The target is a bacterial thioesterase domain-containing protein: MADSEQDKRDRLARQFIEALPFARALGLELTRIGEGEAEITLPWRDDLVGDPEAGVIHGGAVSALMDTCGGAAVMSHADVPAGTATLDLRLDYMRPATPGQALRAVAHCYHVTRSVAFMRAEAFDDDASRPVAAATGAFTVER

Our starting binder is a nanobody of 113 residues: QVQLQESGGGLVQPGGSLRLSCAASGTDVGDSTMGWYRQAPGKERELVASITIASFTDYAESVEGRFTISRDNVKNTLYLQMNSLKPEDTAMYYCRDGFDSSWGQGTQVTVSS

A model of the two together, with the target as the first chain:
Amino acid sequence: MADSEQDKRDRLARQFIEALPFARALGLELTRIGEGEAEITLPWRDDLVGDPEAGVIHGGAVSALMDTCGGAAVMSHADVPAGTATLDLRLDYMRPATPGQALRAVAHCYHVTRSVAFMRAEAFDDDASRPVAAATGAFTVER
Amino acid sequence: QVQLQESGGGLVQPGGSLRLSCAASGTDVGDSTMGWYRQAPGKERELVASITIASFTDYAESVEGRFTISRDNVKNTLYLQMNSLKPEDTAMYYCRDGFDSSWGQGTQVTVSS
């Protein structure tokens, strides 16, 4: 089976996520990837609760999920030849995630310059139409 | 300030097709998750289809394979192509921005012999 350029980028993106100790510790799973887009899930875990009274997941877990998903999307983009690292990530937390529900992030790398890639991301609980959080980010383009 | 205007509903026989449109202003349909919902008489409003900023789509099981959500970022319009329509699809249909909590007027779809 011949390796396409996209298949190579997809493998690198998966290797990138699997090699991250923090992503492994959180249990992040890559569920969709291709052509500058990615989807990653974060399973519900009681030890990730930031507000024990409300049962709301810590914002740091949400940001780690969305940052990792953005990096995967960037890595899968045709114009990103090697690797990437986060330069800037801005998150807006729109509503608390529903306790007990896994989170799902989706990201889209919408622009790549010679040295910087730009992406948007959203995170969801079980409600696929109402994001818990939204993000924009800038990432390096390694050669 | 966000305005979403649904159109394209009507009366159709079982097995027929309709395409619903959702013209947006005050927001860009490509910058957020968009969804189509429906509400039949006496029932709760339910999500029919959604499309994410990454162009990933999700469908209710009752419509999967028959309905297709899409968008045109140039026209700033969201679409729902409905094929193989059944009487159970009769409902008022609404589009929604994932960050907006308000509902528009909707467009009525009626499937009857």
């Amino acid at each position: 089976m011949a390796d396409s350029e996209q298949d190579k980028r997809d493998r690198l993106a998966r290797q990138f996520i699997e090699a991250l100790p923090f992503a492994r510790a959180l249990g992040l799973e890559l569920t969709r990837i291709g052509e500058g887009e990615a989807e990653i899930t974060l399973p519900w875990r009681d030890d990730l609760v930031g507000d024990p009274e409300a049962g709301v997941i810590h914002g740091g877990a949400v940001s780690a999920l969305m940052d990792t998903c953005g990096g995967a999307a960037v890595m899968s983009h045709a114009d990103v030849p090697a690797g990437t690292a986060t330069l800037d990530l801005r998150l807006d937390y729109m509503r608390p995630a529903t306790p007990g529900q896994a989170l799902r992030a989706v990201a889209h790398c919408y622009h790549v310059t010679r040295s910087v890639a730009f992406m948007r991301a959203e995170a969801f609980d079980d409600d696929a139409s109402r994001p818990v959080a939204a993000a924009t980010g800038a990432f390096t383009v390694e050669r | 300030q966000v305005q979403l205007q649904e159109s394209g509903g009507g009366l159709v026989q079982p097995g027929g097709s309709l395409r619903l449109s959702c013209a947006a202003s005050g927001t860009d349909v490509g910058d957020s998750t968009m969804g189509w919902y429906r509400q039949a008489p006496g029932k709760e409003r339910e999500l029919v289809a959604s499309i994410t900023i990454a162009s990933f789509t999700d469908y209710a099981e009752s419509v999967e394979g028959r309905f297709t959500i899409s968008r045109d970022n140039v026209k700033n319009t969201l679409y729902l192509q409905m094929n193989s329509l059944k009487p159970e699809d009769t409902a008022m249909y609404y589009c929604r921005d994932g960050f907006d909590s308000s509902w528009g007027q909707g467009t009525q779809v009626t499937v009857s012999s």

The site spans several target strands and neighbouring loops. Numbering runs sequentially along each chain, without an antibody scheme. In the binder's CDR1 loop, Asp31 forms a salt bridge with target Arg120, and Thr33 hydrogen-bonds to target Glu122. CDR2 covers the strands around target Glu37 and Val106, CDR3 rests Phe99 against target Met94 and Pro131, and the framework meets target Ser129.

All structures and binding effects here are computed, not measured, and may be mistaken. Each mutant is made from, and compared with, the best design so far, which we call the parent.

## Mutant 1

We begin in CDR2 with p.Thr52Tyr and p.Phe56Glu, which together are predicted to diminish binding sharply. In the parent, Thr52 sits against target Val106 and Phe124, while Phe56 lies across target Arg32, Glu37, Ala38, Glu39 and Val106. The mutant cannot be placed reliably. Tyrosine may crowd its spot, and glutamate may be repelled by the acidic neighbours.

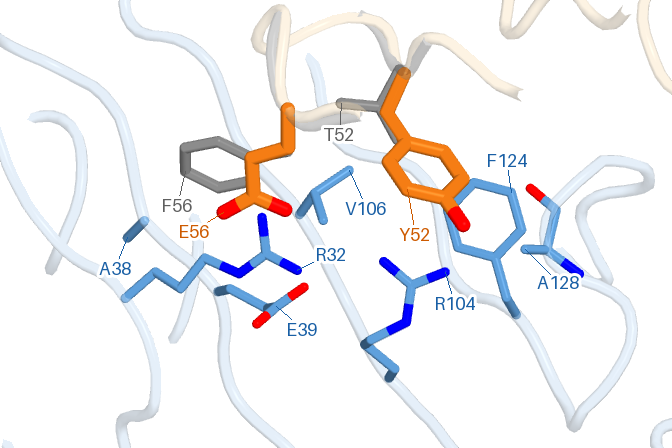
The mutant with p.Thr52Tyr and p.Phe56Glu is laid onto the parent's pose, with old side chains gray, new ones orange, and target residues, including Glu39, Val106 and Phe124, blue. The close-ups each come from a single predicted structure, whose polar contacts are dashed; some don't hold up in repeat predictions, and the text doesn't count them.

## Mutant 2

With p.Asp31Gln in CDR1 and p.Gly98Ser in CDR3, the mutant is superior by the score. Gln31 gives up the salt bridge and only grazes target Arg120. Ser98, like the glycine, brushes target Ser129, Arg130 and Pro131, and now Glu122 too.

Elsewhere, binder Ser55 gains hydrogen bonds to target Glu37 and Phe56 reaches target Ile33, while Tyr37 loses its hydrogen bond to target Ser129. The substituted residues' own contacts don't explain the gain; CDR2 may simply seat better. This becomes the parent.

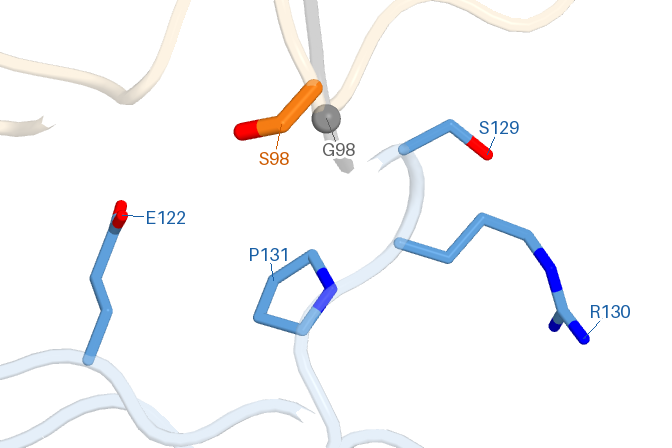
Here p.Gly98Ser appears beside target Glu122, Ser129, Arg130 and Pro131.

## Mutant 3

Combining p.Ala54Val and p.Thr57Asp in CDR2 is expected to give a much weaker binder. Ala54 normally nestles against target Glu37, and Thr57 makes a backbone hydrogen bond with target Arg32. No dependable complex emerges, so we can only suspect that branched valine lacks room or that the added charge disturbs the loop.

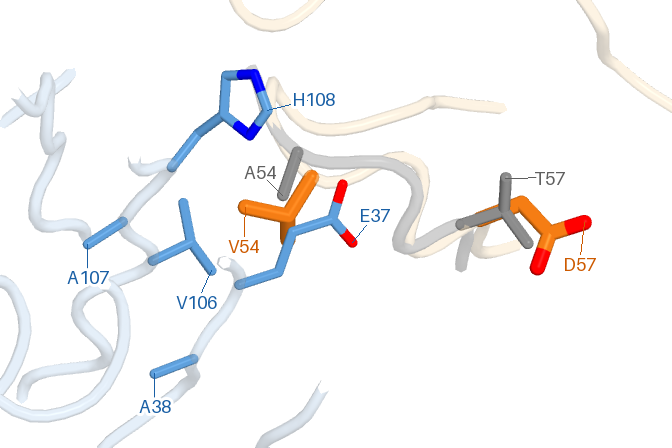
The substitutions p.Ala54Val and p.Thr57Asp are shown with target Glu37, Val106 and His108.

## Mutant 4

Next come p.Phe56Trp and p.Ser98His, and the result is far inferior by the score. The parent's Phe56 already fits closely over the strands, and Ser98 lightly touches the target loop around Ser129. Both replacements are larger, so crowding is plausible, though the new contacts are uncertain.

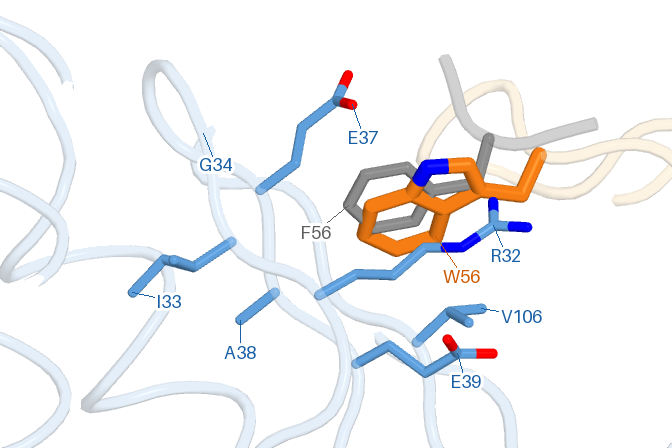
This view shows p.Phe56Trp among target Arg32, Ile33, Glu37 and Glu39.

## Mutant 5

The pair p.Gln31Glu and p.Phe56Leu is predicted to diminish binding greatly. Gln31 hardly reaches target Arg120, and glutamate could in principle pair with it, but there is no trustworthy pose to show that. Leucine stays hydrophobic yet lacks the flat ring that probably lets Phe56 cover its patch.

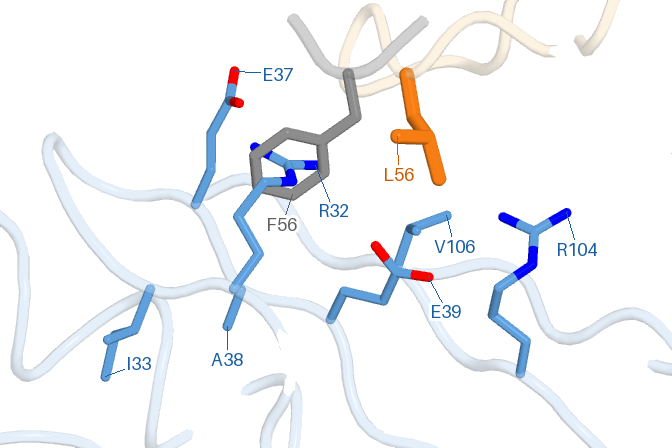
Target Arg32, Glu37, Glu39 and Val106 are drawn around p.Phe56Leu.

## Mutant 6

In CDR3, p.Ser98Gly and p.Phe99Leu yield a design expected to be a far weaker binder. Its placement is unresolved. Glycine was tolerated in the starting design, so suspicion falls on leucine, which may cover target Met94 and Pro131 less well than Phe99 does.

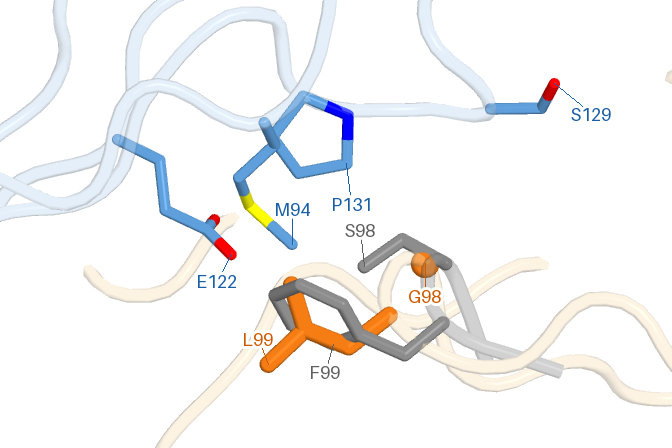
We see p.Ser98Gly and p.Phe99Leu with target Met94, Glu122, Ser129 and Pro131.

## Mutant 7

Carrying p.Gln31Asp and p.Ser98Asn, this mutant is markedly inferior by the score. Both parent residues touch the target only lightly, yet the mutant finds no convincing pose. Since Asp31 restores the original residue, only Asn98 separates it from the starting design, suggesting that asparagine fits poorly near the target's Ser129 loop.

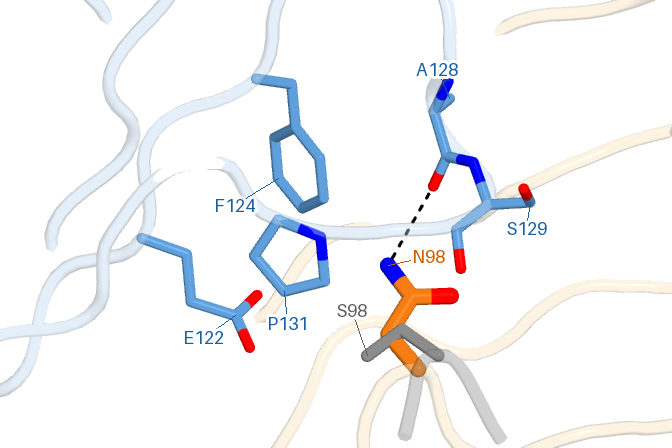
The close-up shows p.Ser98Asn with target Glu122, Phe124, Ala128 and Ser129.

## Mutant 8

Together, p.Thr33Tyr and p.Phe56Lys are predicted to diminish binding severely. The parent's Thr33 hydrogen-bonds to target Glu122 and leans on Phe124, a compact arrangement that tyrosine may not reproduce. Lysine could favor the target glutamates beside Phe56, but it sacrifices the ring and might repel target Arg32. The modelled complex is too uncertain to tell.

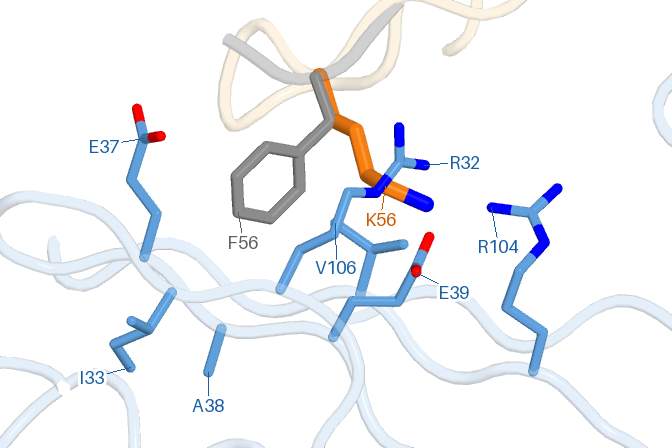
Overlaid on the parent's pose, p.Phe56Lys appears with target Arg32, Glu37 and Glu39.

## Mutant 9

After p.Phe56Gly and p.Asp58Thr, we expect a much weaker binder. The ring is gone, as is Asp58's salt bridge to target Arg32. The nanobody adopts a different pose, with Gly56 skimming target Ala128 and Ser129, and Thr58 just reaching Ser129. Removing Asp58's charge from beside target Glu39 apparently cannot offset the lost anchoring.

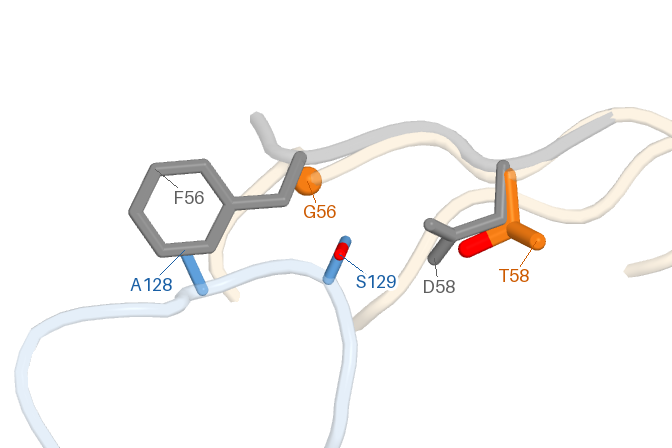
With the old binder laid onto the new pose, p.Phe56Gly and p.Asp58Thr appear near target Ala128 and Ser129.

## Mutant 10

The adjacent substitutions p.Ser55Leu and p.Phe56Leu leave the design far inferior by the score. Ser55 hydrogen-bonds to target Glu37 in the parent, something a leucine side chain cannot do. We have no reliable new contacts, but polar anchoring and ring packing may both suffer.

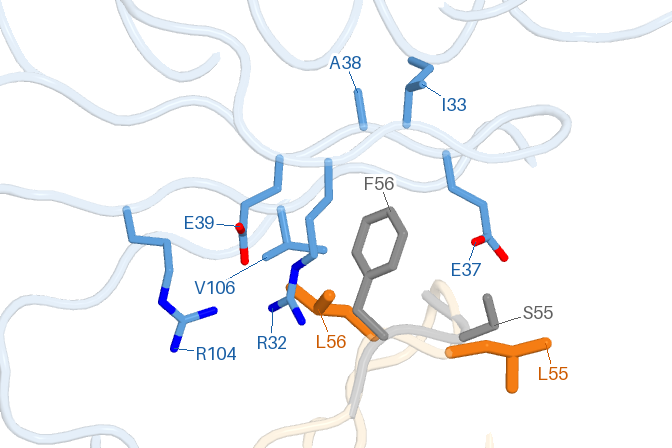
An overlay on the parent's pose shows p.Ser55Leu and p.Phe56Leu with target Arg32, Glu37 and Val106.

## Mutant 11

Pairing p.Phe56Leu with p.Ser98Ala is predicted to diminish binding substantially. Alanine removes a hydroxyl from a lightly contacting position, and the complex is again poorly defined. Leu56 has now fared badly with three different partners, which points toward the missing ring without isolating it.

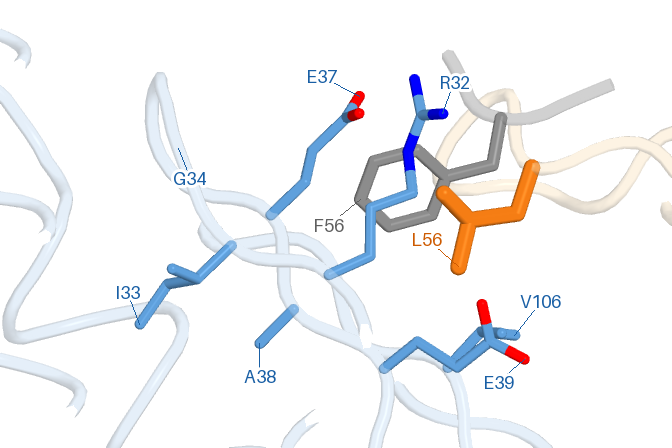
Here p.Phe56Leu is drawn with target Arg32, Ile33, Glu37 and Val106.

## Mutant 12

The mutant with p.Ser32Arg and p.Ala54Ser is expected to be a much weaker binder. In the parent, Ser32 grazes target Glu122 and Ala54 contacts target Glu37. Arginine looks like a partner for that Glu122, but no credible pose supports the idea. Its bulk may distort CDR1, or serine's polarity may unsettle CDR2.

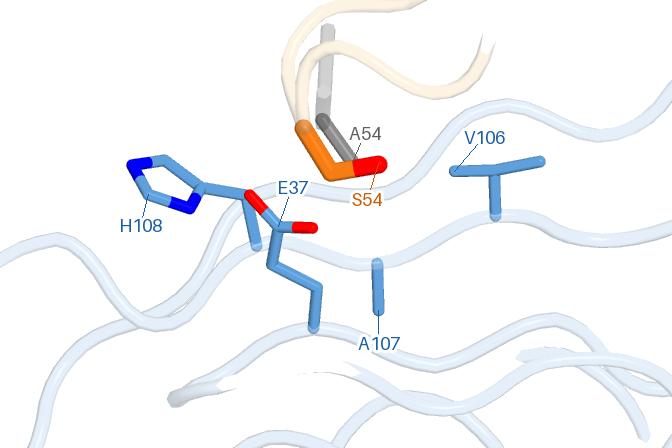
Laid onto the parent's pose, p.Ala54Ser is shown beside target Glu37, Val106, Ala107 and His108.

## Mutant 13

Introducing p.Thr33Lys and p.Ala54Lys makes the design greatly inferior by the score. The original residues contact target Glu122 and Glu37, respectively, so the charges seem complementary. Yet the mutant has no settled position, perhaps because long lysines cannot fit where small residues sit close to the strands.

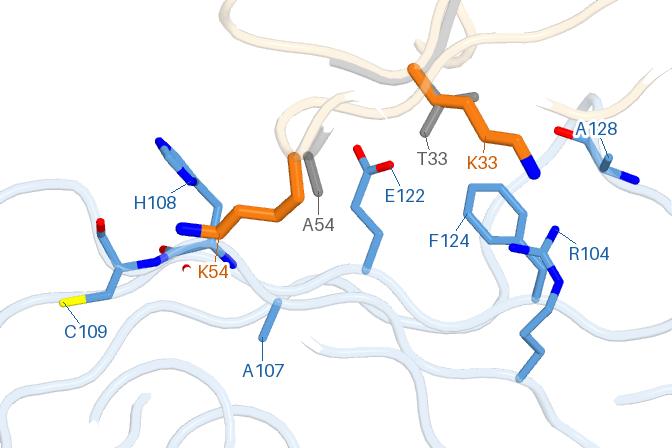
The substitutions p.Thr33Lys and p.Ala54Lys are superimposed on the parent's pose, with target His108, Glu122 and Phe124.

## Mutant 14

For p.Phe56Lys with p.Thr57Ser, the prediction is sharply diminished binding. Serine could in principle keep Thr57's backbone hydrogen bond to target Arg32, making the loss of Phe56's broad packing the likelier cause. The new geometry is too doubtful to confirm this.

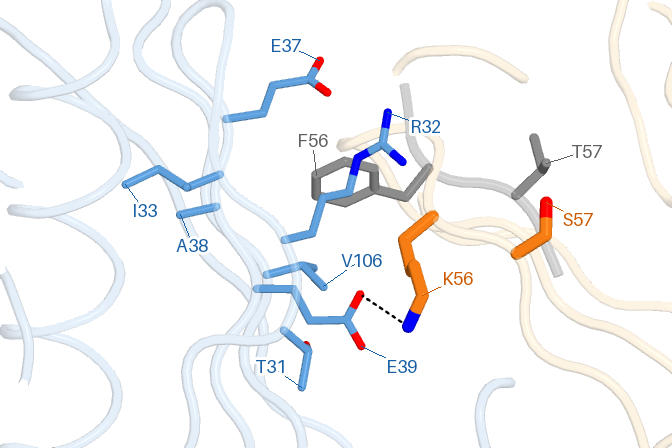
Target Arg32, Glu37 and Glu39 accompany p.Phe56Lys and p.Thr57Ser in this view.

## Mutant 15

Now p.Asp28Thr in CDR1 joins p.Phe99Trp in CDR3, and the pair is predicted to boost binding. Residue 28 makes no lasting target contact in either form. Trp99 keeps the contact with target Met94, trades Pro131 for Ala134, and adds a hydrogen bond to Glu122. Its indole offers both a hydrophobic face and an NH donor, which probably explains the gain. Both substitutions carry forward.

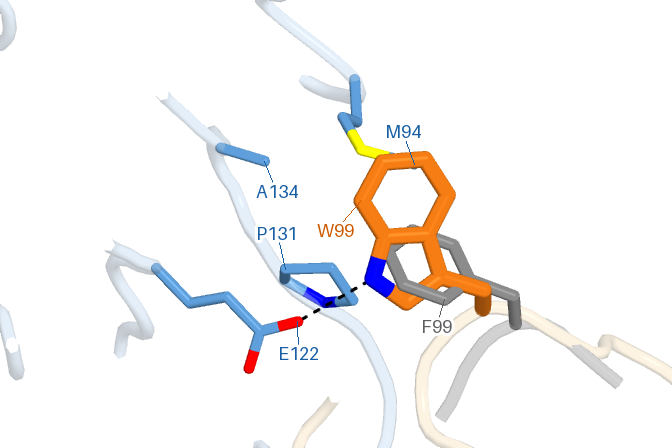
We see p.Phe99Trp with target Met94, Glu122, Pro131 and Ala134.

## Mutant 16

With p.Trp99Arg and p.Asp100Ser in CDR3, the mutant is expected to be a stronger binder. Arg99 still lies against target Met94 and Ala134, but its hydrogen bond to Glu122 becomes a salt bridge. Arginine's hydrocarbon stem can pack while its tip pairs with an acid, so a ring appears dispensable here.

Binder Ser98 also settles against target Ser129. Neither Asp100 nor Ser100 holds a steady contact, though shedding a negative charge may contribute. This is our new parent.

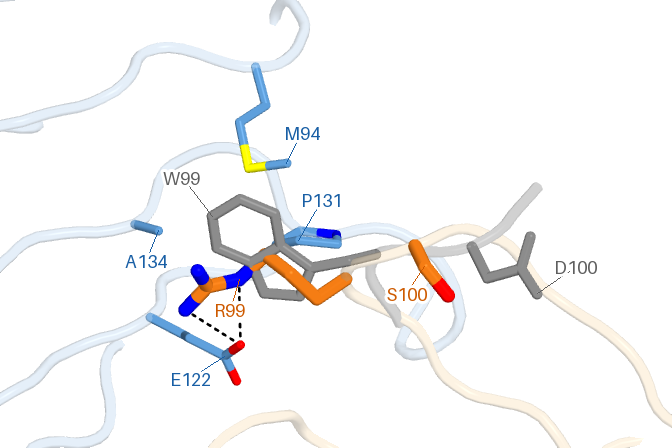
The close-up shows p.Trp99Arg and p.Asp100Ser with target Met94, Glu122 and Ala134.

## Mutant 17

The combination of p.Phe56Trp and p.Ser98Asn is far inferior by the score. Trp56 exchanges target Ile33 for Val106 and hydrogen-bonds to Glu37. Asn98 stays against target Ser129 and bonds to the Ala128 backbone, while Arg99 gains a salt bridge with target Asp92.

However, binder Ser55 loses a hydrogen bond to target Glu37, Thr57 loses its backbone bond to target Arg32, and Thr52 leaves target Val106. The new interactions may not repay that disturbance of CDR2.

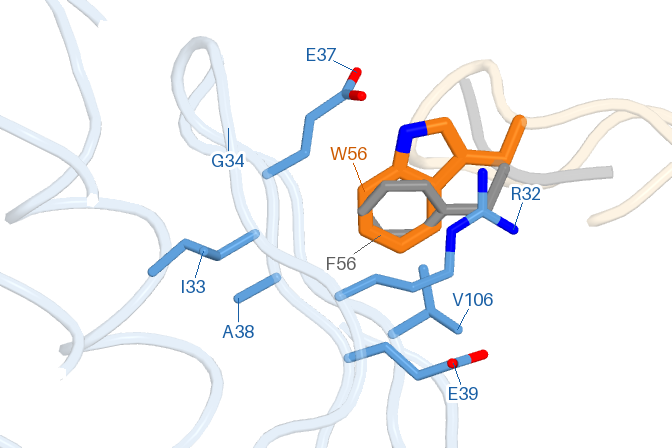
Here p.Phe56Trp appears among target Arg32, Ile33, Glu37 and Val106.

## Mutant 18

Making p.Ser32Asn and p.Ile53Tyr is predicted to diminish binding heavily. Binder residue 32 only brushes target Glu122 either way. Ile53 fits against target Val106, Arg120, Ala121 and Glu122, whereas Tyr53 turns to His108 and makes a backbone hydrogen bond with Glu37. Binder Gln31 also loses the packing on target Arg120 that it has in this parent. Vacating isoleucine's patch is the likely cost.

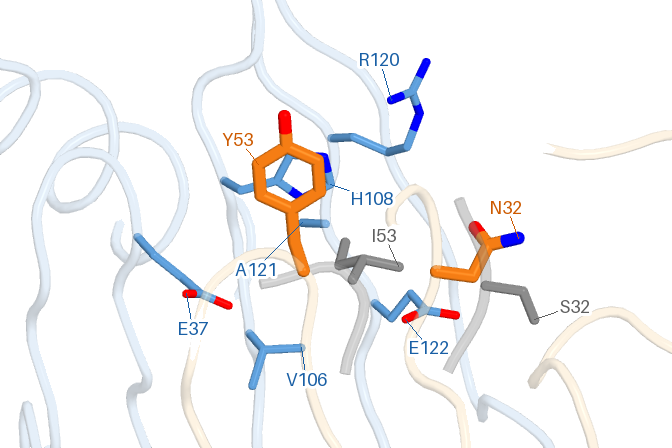
The substitutions p.Ser32Asn and p.Ile53Tyr are drawn with target Glu37, His108, Arg120 and Glu122.

## What the target favors

The best design is mutant 16, far superior to the start by the score and with a confidently modelled interface. Relative to the start, it carries p.Asp28Thr, p.Asp31Gln, p.Gly98Ser, p.Phe99Arg and p.Asp100Ser.

Its sequence is: QVQLQESGGGLVQPGGSLRLSCAASGTTVGQSTMGWYRQAPGKERELVASITIASFTDYAESVEGRFTISRDNVKNTLYLQMNSLKPEDTAMYYCRDSRSSSWGQGTQVTVSS

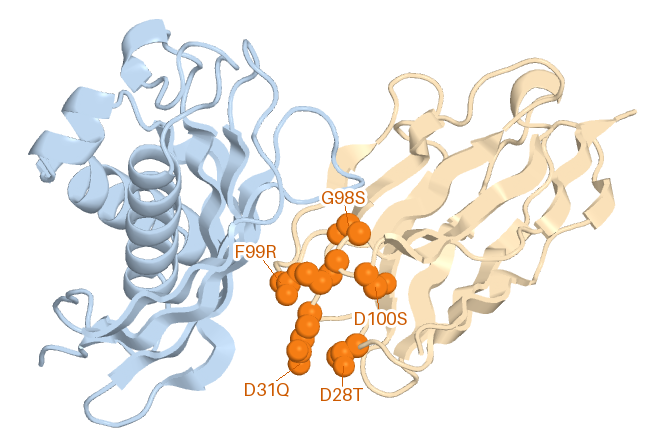
The final complex shows the target in pale blue and the binder in pale orange, with side chains that differ from the start as orange spheres.

Because substitutions come in pairs, preferences at single positions remain inferences. The predictions favor an intact CDR2: phenylalanine at 56 across the strands, isoleucine at 53 against target Val106 and Ala121, and compact residues at 52 and 54. Around them, Ser55 bonds to target Glu37, while Thr57 and Asp58 hold target Arg32.

They also favor a small hydrogen-bonding residue at 33 facing target Glu122, and serine at 98, which joins binder Tyr37 and Arg96 against target Ser129. Position 99 does best with a long side chain that both packs against target Met94 and Ala134 and offers Glu122 a hydrogen bond or, apparently better, a positive charge.

The predictions argue against replacing Phe56, enlarging the small residues at the interface, or adding a charge merely because an opposite one lies nearby, without room for the side chain that carries it.